Q: The target is a Methylobacterium PHA accumulation regulator DNA-binding N-terminal domain-containing protein: MPRKKPQPILQLRRYAGSRLYDPDSKTYISAEDLQRFRMEGHRISVRDVETGQDVTEACINYRIH

The starting antibody Fv, numbered sequentially along each chain, is: VH: EVQLVQSGAEVKKPGSSVKVSCKASGGTFSRHGISWVRQAPGQGLEWMGVIILELDLINYAQKFQGRVTITADESTSTAYMELSSLRSEDTAVYYCAREGEWGPPISIQYWGQGTLVTVSS VL: NFMLTQPHSVSESPGKTVTISCTRSSGKIEYAGVQWYQQRPGSAPTTVIYEDKKRPSGVPDRFSGSIDSSSNSASLTISGLKTEDEADYYCQSLDLSNGYLVFGGGTKLTVL

The predicted pose of the binder on its target:
């Protein structure tokens, strides 16, 4: 029974409205890093620490600003 | 292990500037925030600002806006804090402080030894 | 903008347990995490608790941290007090609106 193997999701936190952080690698994630992860096919999830909201779409579209 | 070594004590006149250095050894210098925190004699800890090289981010406490400049040189793993227009109230021990390896980005794990800056006429 | 309020001083006898409180005036304390620093006289601070209750390597397990969401406060608890625990203790959190680190006013612990 073929099933799509779930890709790992990079679960990131957003601190202070701009600072992306990866709790697994314990590192900040720059805009360049985020673009590289997307180009490598990673699925990305970003949650704002203050509001608890999913802000993935806003962060993924960062470079268009 | 990460160590933060600061420049030596300084005696300054009012109206002058001071620049304190903080050399980090071990770890990845650009990937972690370096904060500056001061402590006046008999007083508590006061945050001045942070630099996070990987994010191209510098953030200053409002009290010090316009007087403080925080910089870093990745090639020497050294952070700097310059405070201008010194007054006697700026007499304090100045600490550099680096975020930890296994905490959230807002925790401090490593503290420098402190640099006493005395402002007197 | 918020304040972190700590008692000015606490005291207790060796071998006993003390709790130092840290109350946040606005915004939820559990969202940004709370750190605790120990500063012995004449020394730089050292970190004894990060992310509410985690201990850095080398910090004894008699140091513990907790959060009480209902009172919007954090606590540092030191059991089995030793004379070497006599120090100033600071709580710290992040202001998520501006990215500032905020310290409490500090608590002087005396071990009698």
């Amino acid at each position: 029974m073929p099933r799509k193997k779930p890709q790992p999701i990079l679960q990131l936190r957003r601190y202070a409205g701009s600072r992306l952080y990866d709790p697994d690698s314990k590192t900040y994630i720059s805009a360049e890093d985020l673009q590289r992860f997307r180009m490598e096919g990673h699925r990305i999830s970003v949650r704002d620490v203050e509001t608890g909201q999913d802000v993935t779409e806003a962060c993924i579209n960062y470079r268009i600003h | 292990e990460v160590q933060l070594v600061q420049s030596g004590a300084e005696v300054k006149k009012p109206g002058s500037s001071v620049k304190v250095s903080c050399k980090a050894s071990g770890g990845t210098f650009s990937r972690h925030g370096i904060s500056w925190v001061r402590q006046a004699p008999g007083q508590g800890l006061e945050w001045m600002g942070v630099i996070i090289l990987e994010l191209d981010l510098i953030n200053y406490a409002q009290k010090f806006q316009g007087r403080v400049t925080i910089t870093a040189d990745e090639s020497t793993s050294t952070a700097y804090m310059e405070l201008s227009s010194l007054r006697s109230e700026d007499t304090a021990v100045y600490y550099c402080a680096r975020e930890g390896e296994w905490g959230p980005p807002i925790s401090i794990q490593y503290w420098g030894q402190g640099t006493l800056v005395t402002v007197s006429s | 903008n918020f304040m972190l309020t700590q008692p000015h001083s606490v005291s207790e006898s060796p071998g006993k347990t003390v709790t130092i409180s840290c109350t946040r005036s606005s915004g939820k304390i559990e969202y940004a995490g709370v750190q605790w620093y120990q500063q012995r006289p004449g020394s730089a601070p050292t970190t004894v608790i990060y992310e509410d209750k985690k201990r850095p390597s080398g910090v004894p397990d008699r140091f513990s941290g907790s959060i009480d969401s209902s009172s919007n406060s954090a606590s540092l608890t030191i059991s089995g007090l030793k004379t070497e625990d006599e120090a100033d203790y600071y709580c710290q959190s992040l202001d998520l609106s501006n990215g500032y680190l905020v310290f409490g006013g500090g608590t002087k612990l005396t071990v009698l």

A: All structures and binding effects here are computed, not measured.

Q: Should heavy-chain Glu54Asp with light-chain Glu51Arg and Leu96Val be avoided?

A: Yes, predicted binding drops sharply. Asp54 keeps a negative charge that sits near target Asp33, and valine shortens a side chain resting against target Val49 and Glu50. No reliable complex emerges to show which matters.

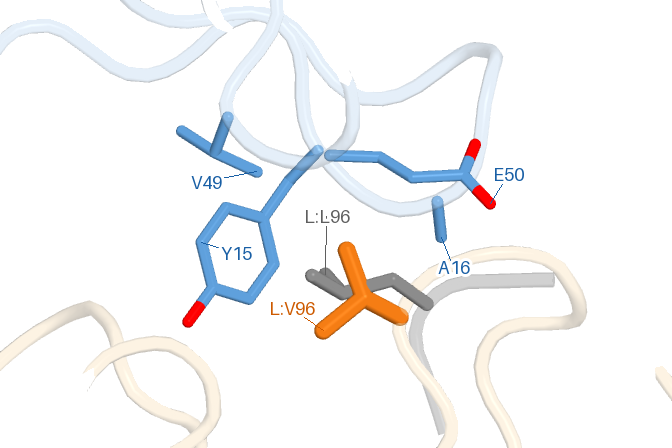
Light-chain Leu96Val, old side chain gray and new orange, with target Val49 and Glu50 in blue. Dashes in these pictures mark polar contacts in a single prediction; the text goes by what most predictions agree on, which may be fewer bonds.

Q: Is heavy-chain Asn59Thr with light-chain Tyr31Leu and Gly99Asp predicted to improve on the start?

A: No, it is a step backward, with no dependable pose. Gly99 originally hydrogen-bonds to target Arg19 through its backbone, which an added side chain might disturb.

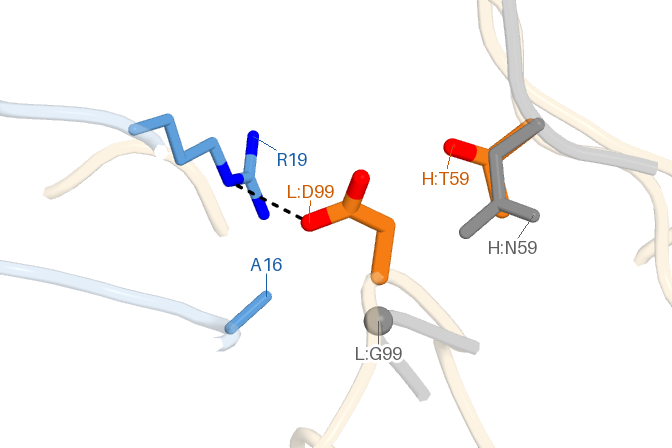
Light-chain Gly99Asp and heavy-chain Asn59Thr, with target Ala16 and Arg19.

Q: Might the heavy-chain Trp102Gly, Pro104Ser and Ile108Phe mutant bind more poorly?

A: Yes, much poorer binding is expected. Replacing Pro104, which lies against target Tyr15, may loosen CDR-H3, though the new contacts are uncertain.

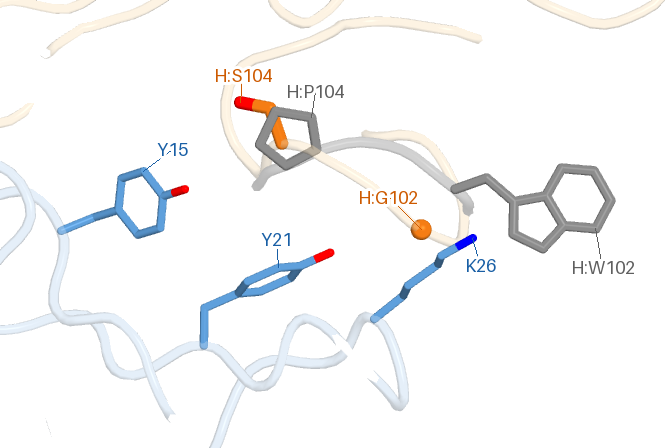
Heavy-chain Pro104Ser and Trp102Gly on the earlier pose, with target Tyr15, Tyr21 and Lys26.

Q: Choose one label for heavy-chain Glu54Leu and Pro105Tyr with light-chain Gly99Trp: beneficial, detrimental or neutral.

A: Strongly detrimental, by prediction. The mutant has no convincing pose. Large rings may not fit where Pro105 meets target Tyr15 and Gly99 meets target Arg19.

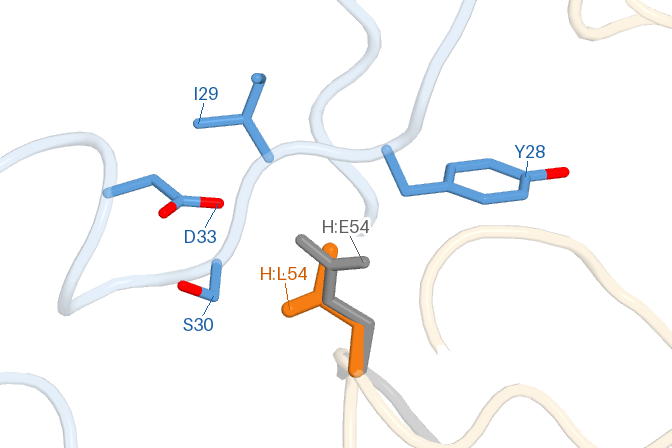
Heavy-chain Glu54Leu, with target Tyr28, Ile29, Ser30 and Asp33.

Q: How does heavy-chain Glu54Ile alter recognition of the target?

A: Predicted recognition improves. Isoleucine only grazes target Tyr28 and Ser30, so the gain probably comes from removing repulsion with target Asp33. Heavy-chain Arg31 also gains a salt bridge to that aspartate and a hydrogen bond to the target's Tyr28 backbone. This becomes the best design so far.

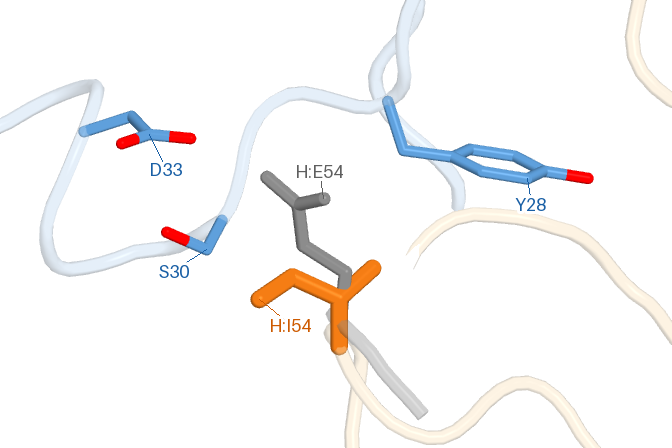
Heavy-chain Glu54Ile, with target Tyr28, Ser30 and Asp33.

Q: Should heavy-chain Ile54Leu and Leu57Thr with light-chain Leu94Asp be avoided?

A: No, together they boost predicted binding and are carried forward. Leu54 settles against target Ile29 and Ser30, while Thr57 eases away from target Arg19. Asp94 packs against and hydrogen-bonds to target Tyr15, which Leu94 only brushed. These gains may outweigh lost CDR-H3 contacts with target Tyr15 and Tyr21.

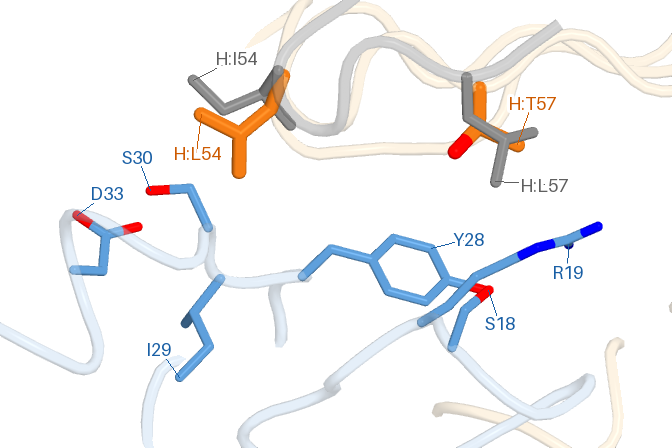
Heavy-chain Ile54Leu and Leu57Thr, with target Arg19, Tyr28, Ile29 and Ser30.

Q: Is heavy-chain His32Tyr and Ile106Tyr with light-chain Ala32Tyr predicted to beat the best design so far?

A: No, it is a large step backward, without a reliable pose. Tyrosines may crowd the places where His32 meets target Thr27 and Ile106 meets target Tyr15.

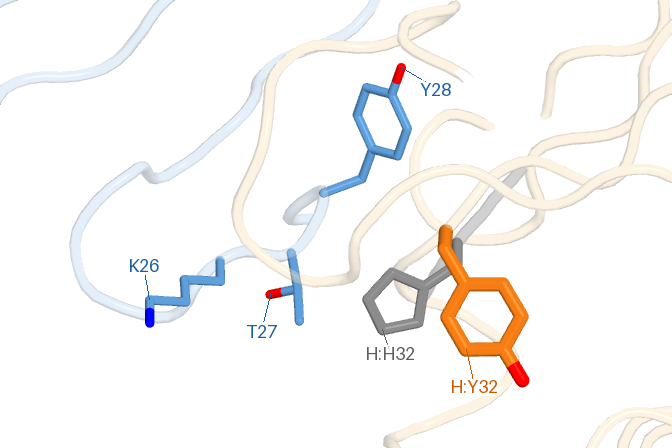
Heavy-chain His32Tyr on the earlier pose, with target Lys26, Thr27 and Tyr28.

Q: Might heavy-chain Asn59Asp weaken binding?

A: No, predicted binding is similar. A glancing contact with target Arg19 becomes a salt bridge, perhaps offset by light-chain Asp94 losing its packing against target Tyr15. Asn59 stays.

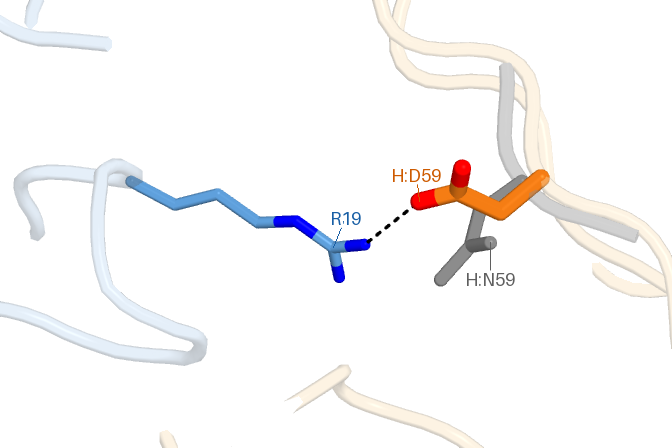
Heavy-chain Asn59Asp, with target Arg19.

Q: Is heavy-chain Leu54Ile beneficial, detrimental or neutral?

A: Neutral, as modelled. Packing shifts from target Ile29 and Ser30 to Tyr28, suggesting that either hydrophobic shape fits. Leu54 stays.

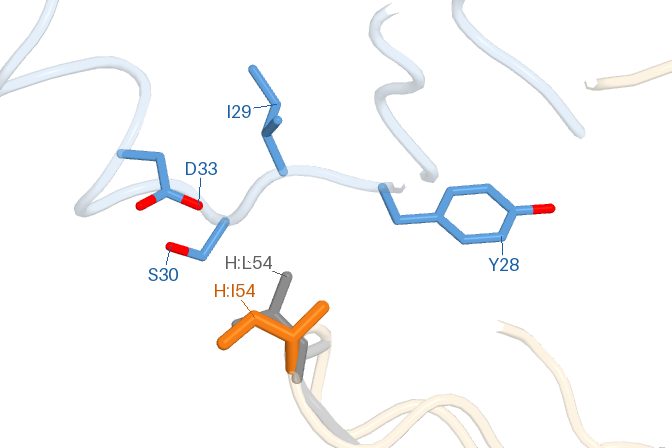
Heavy-chain Leu54Ile, with target Tyr28, Ile29 and Ser30.

Q: How does heavy-chain Thr57Leu affect recognition?

A: Predicted recognition is essentially unchanged. Leucine lies against target Arg19 more fully than threonine, but heavy-chain Ile52 loses its packing there, possibly an even trade. Thr57 stays.

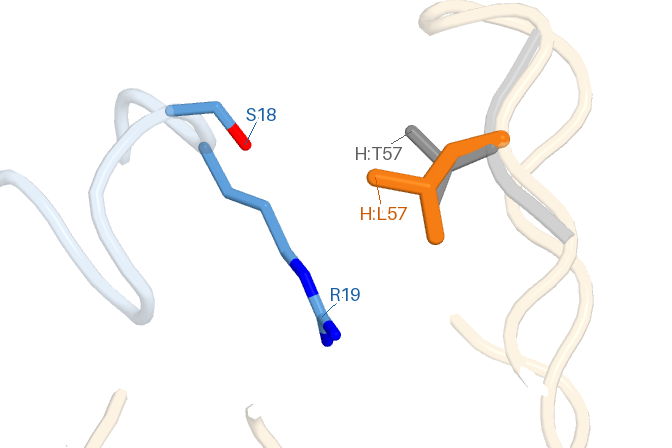
Heavy-chain Thr57Leu, with target Ser18 and Arg19.

Q: Should heavy-chain Arg31Tyr be avoided?

A: Yes, computed binding drops. Tyrosine still meets target Thr27, but the salt bridge to target Asp33 and the hydrogen bonds to the target's Tyr28 backbone disappear. An uncharged ring apparently cannot replace arginine here.

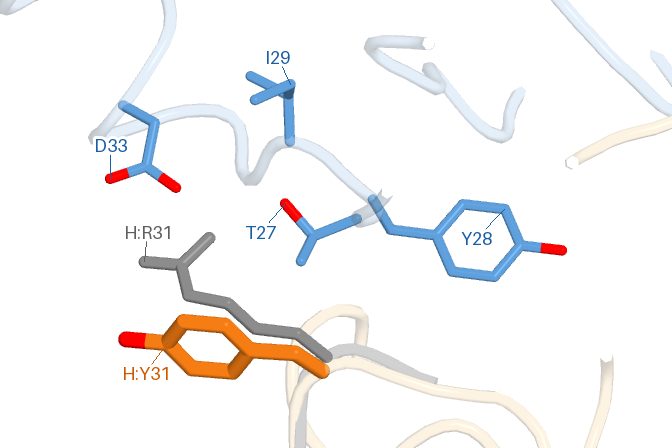
Heavy-chain Arg31Tyr, with target Thr27, Tyr28 and Asp33.

Q: Is the heavy-chain Ile52Met, Gly103Trp and Pro104Trp mutant a predicted improvement?

A: No, it falls far behind and cannot be placed confidently. Ile52 normally contacts target Arg19 and Tyr28, while Pro104 nestles against target Tyr15 and Tyr21. Adjacent tryptophans may distort the loop presenting that proline.

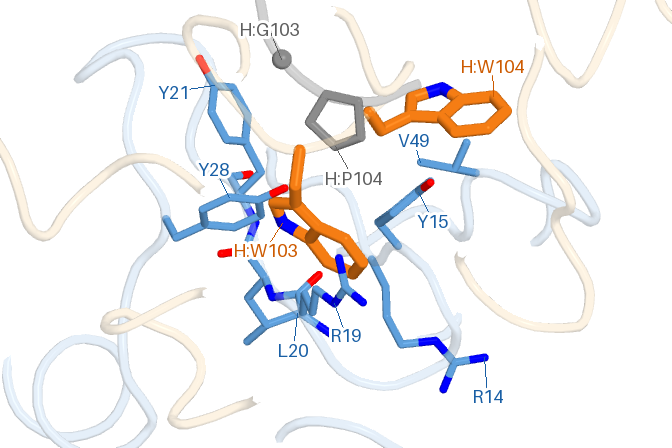
Heavy-chain Pro104Trp and Gly103Trp on the earlier pose, with target Tyr15 and Tyr21.

Q: Might heavy-chain Glu99Met and Glu101Tyr with light-chain Asp94Val bind more poorly?

A: Yes, far poorer binding is expected, with no clear pose. Methionine and valine lack the carboxylates suited to hydrogen-bonding with target Tyr28 and Tyr15, respectively. Replacing Glu101 also removes a negative charge beside target Lys26.

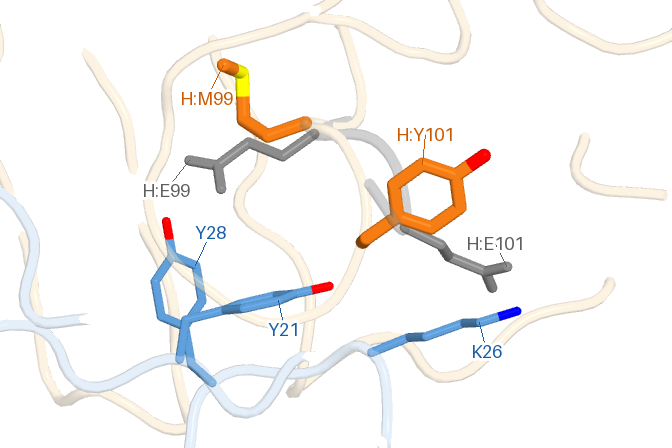
Heavy-chain Glu101Tyr and Glu99Met on the earlier pose, with target Tyr21, Lys26 and Tyr28.

Q: Which label fits light-chain Tyr31Phe: beneficial, detrimental or neutral?

A: Neutral, by prediction. Neither ring contacts the target consistently, so the hydroxyl seems dispensable. Tyr31 stays.

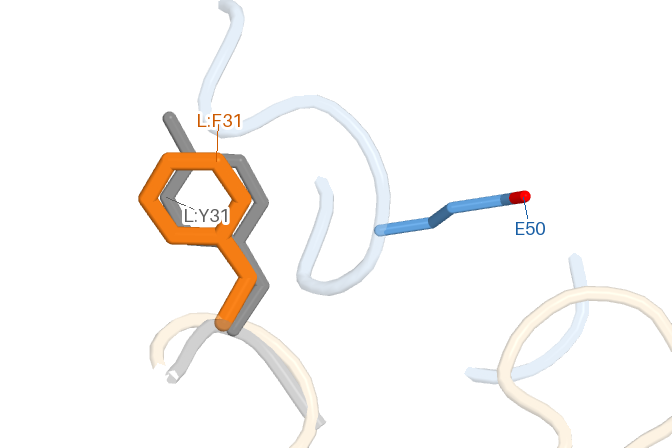
Light-chain Tyr31Phe, with target Glu50.

Q: How does heavy-chain Pro105Asn with light-chain Tyr31Pro and Leu96Ala alter recognition?

A: Modelled recognition worsens greatly. Asn105 trades packing against target Val49 for a backbone hydrogen bond to target Tyr15. Ala96 keeps its backbone bond to target Ala16 but loses leucine's packing against that tyrosine. CDR-H3 also loses hydrogen bonds to target Arg13, suggesting wider disruption.

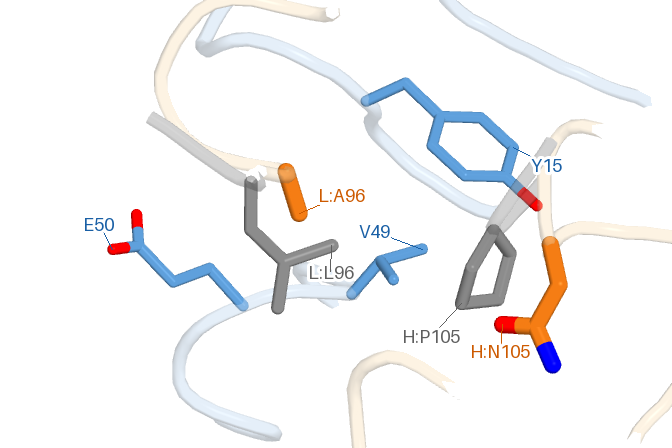
Light-chain Leu96Ala and heavy-chain Pro105Asn, with target Tyr15, Val49 and Glu50.

Q: Should heavy-chain Glu99Tyr with light-chain Asp95Val and Leu96Lys be avoided?

A: Yes, predicted binding falls steeply. The changes may cost Glu99's hydrogen bond to target Tyr28 and Leu96's hydrophobic fit against target Tyr15, but no trustworthy pose confirms this.

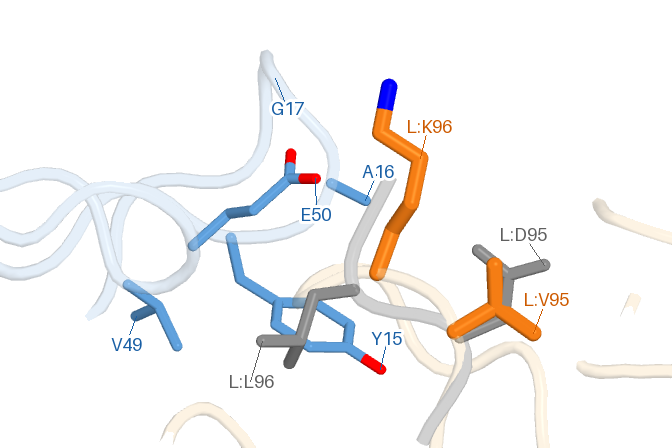
Light-chain Leu96Lys and Asp95Val on the earlier pose, with target Tyr15, Ala16 and Glu50.

Q: Is heavy-chain Leu55Val and Asn59Tyr with light-chain Asp94Thr predicted to improve binding?

A: No, it is a major setback, with uncertain contacts. Valine may fall short of target Arg19 and Tyr28, which Leu55 reaches, and threonine may not reproduce Asp94's hydrogen bond to target Tyr15.

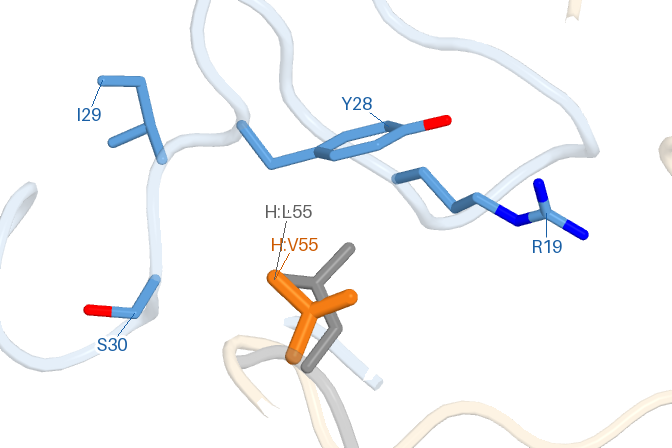
Heavy-chain Leu55Val, with target Arg19 and Tyr28.

Q: Might the heavy-chain Leu54Ile, Asn59Asp and Trp102Pro mutant bind more poorly?

A: No, it is predicted to bind better, and all three changes are kept. Ile54 meets target Tyr28, and Asp59 forms a salt bridge with target Arg19. Where Trp102 offered a backbone hydrogen bond to target Arg13, proline's compact ring fits against target Tyr21, Lys26, Thr27 and Tyr28. The other two changes are neutral alone, so proline plausibly contributes, though it is never isolated. The gain comes despite heavy-chain Arg31 losing contacts with target Thr27 and Tyr28.

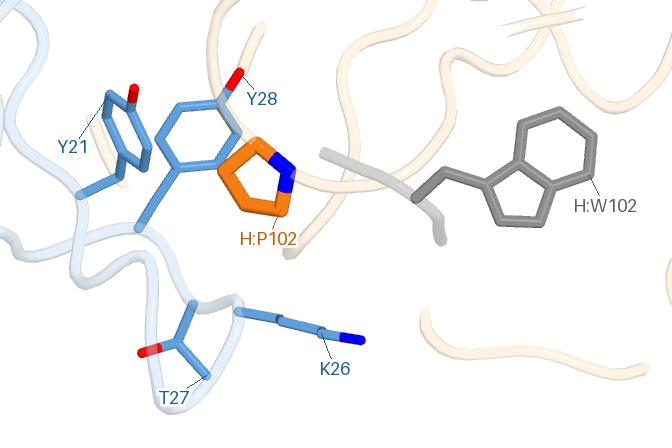
Heavy-chain Trp102Pro, the old binder overlaid on the new pose, with target Tyr21, Lys26, Thr27 and Tyr28.

Q: Which design is best overall?

A: That last mutant, predicted to bind far better than the start, with a confidently modelled interface. It carries heavy-chain Glu54Ile, Leu57Thr, Asn59Asp and Trp102Pro, plus light-chain Leu94Asp: VH: EVQLVQSGAEVKKPGSSVKVSCKASGGTFSRHGISWVRQAPGQGLEWMGVIILILDTIDYAQKFQGRVTITADESTSTAYMELSSLRSEDTAVYYCAREGEPGPPISIQYWGQGTLVTVSS VL: NFMLTQPHSVSESPGKTVTISCTRSSGKIEYAGVQWYQQRPGSAPTTVIYEDKKRPSGVPDRFSGSIDSSSNSASLTISGLKTEDEADYYCQSDDLSNGYLVFGGGTKLTVL

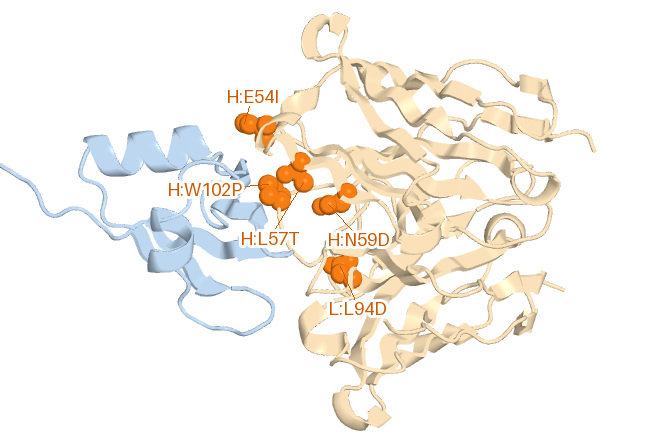
The final complex, target pale blue and binder pale orange, with side chains that differ from the start as orange spheres.

Q: What does this target want from a binder?

A: The predictions favor aliphatic side chains and prolines against its tyrosines. Heavy-chain Ile52, Ile54 and Leu55 cover target Tyr28, with leucine also acceptable at 54. Heavy-chain Pro102, Pro104 and Ile106 together span target Tyr15, Tyr21 and Tyr28, while light-chain Leu96 rests against target Glu50.

Acidic residues appear to suit heavy-chain 59 and 101, beside target Arg19 and Lys26, although Asp59 alone brings no gain. Heavy-chain Glu99 and light-chain Asp94 seem worth keeping, on evidence from combined changes.

The predictions disfavor negative charge at heavy-chain 54, tyrosine at heavy-chain 31, and combinations that add bulky aromatics to CDR-H3 or shorten the contacting leucines.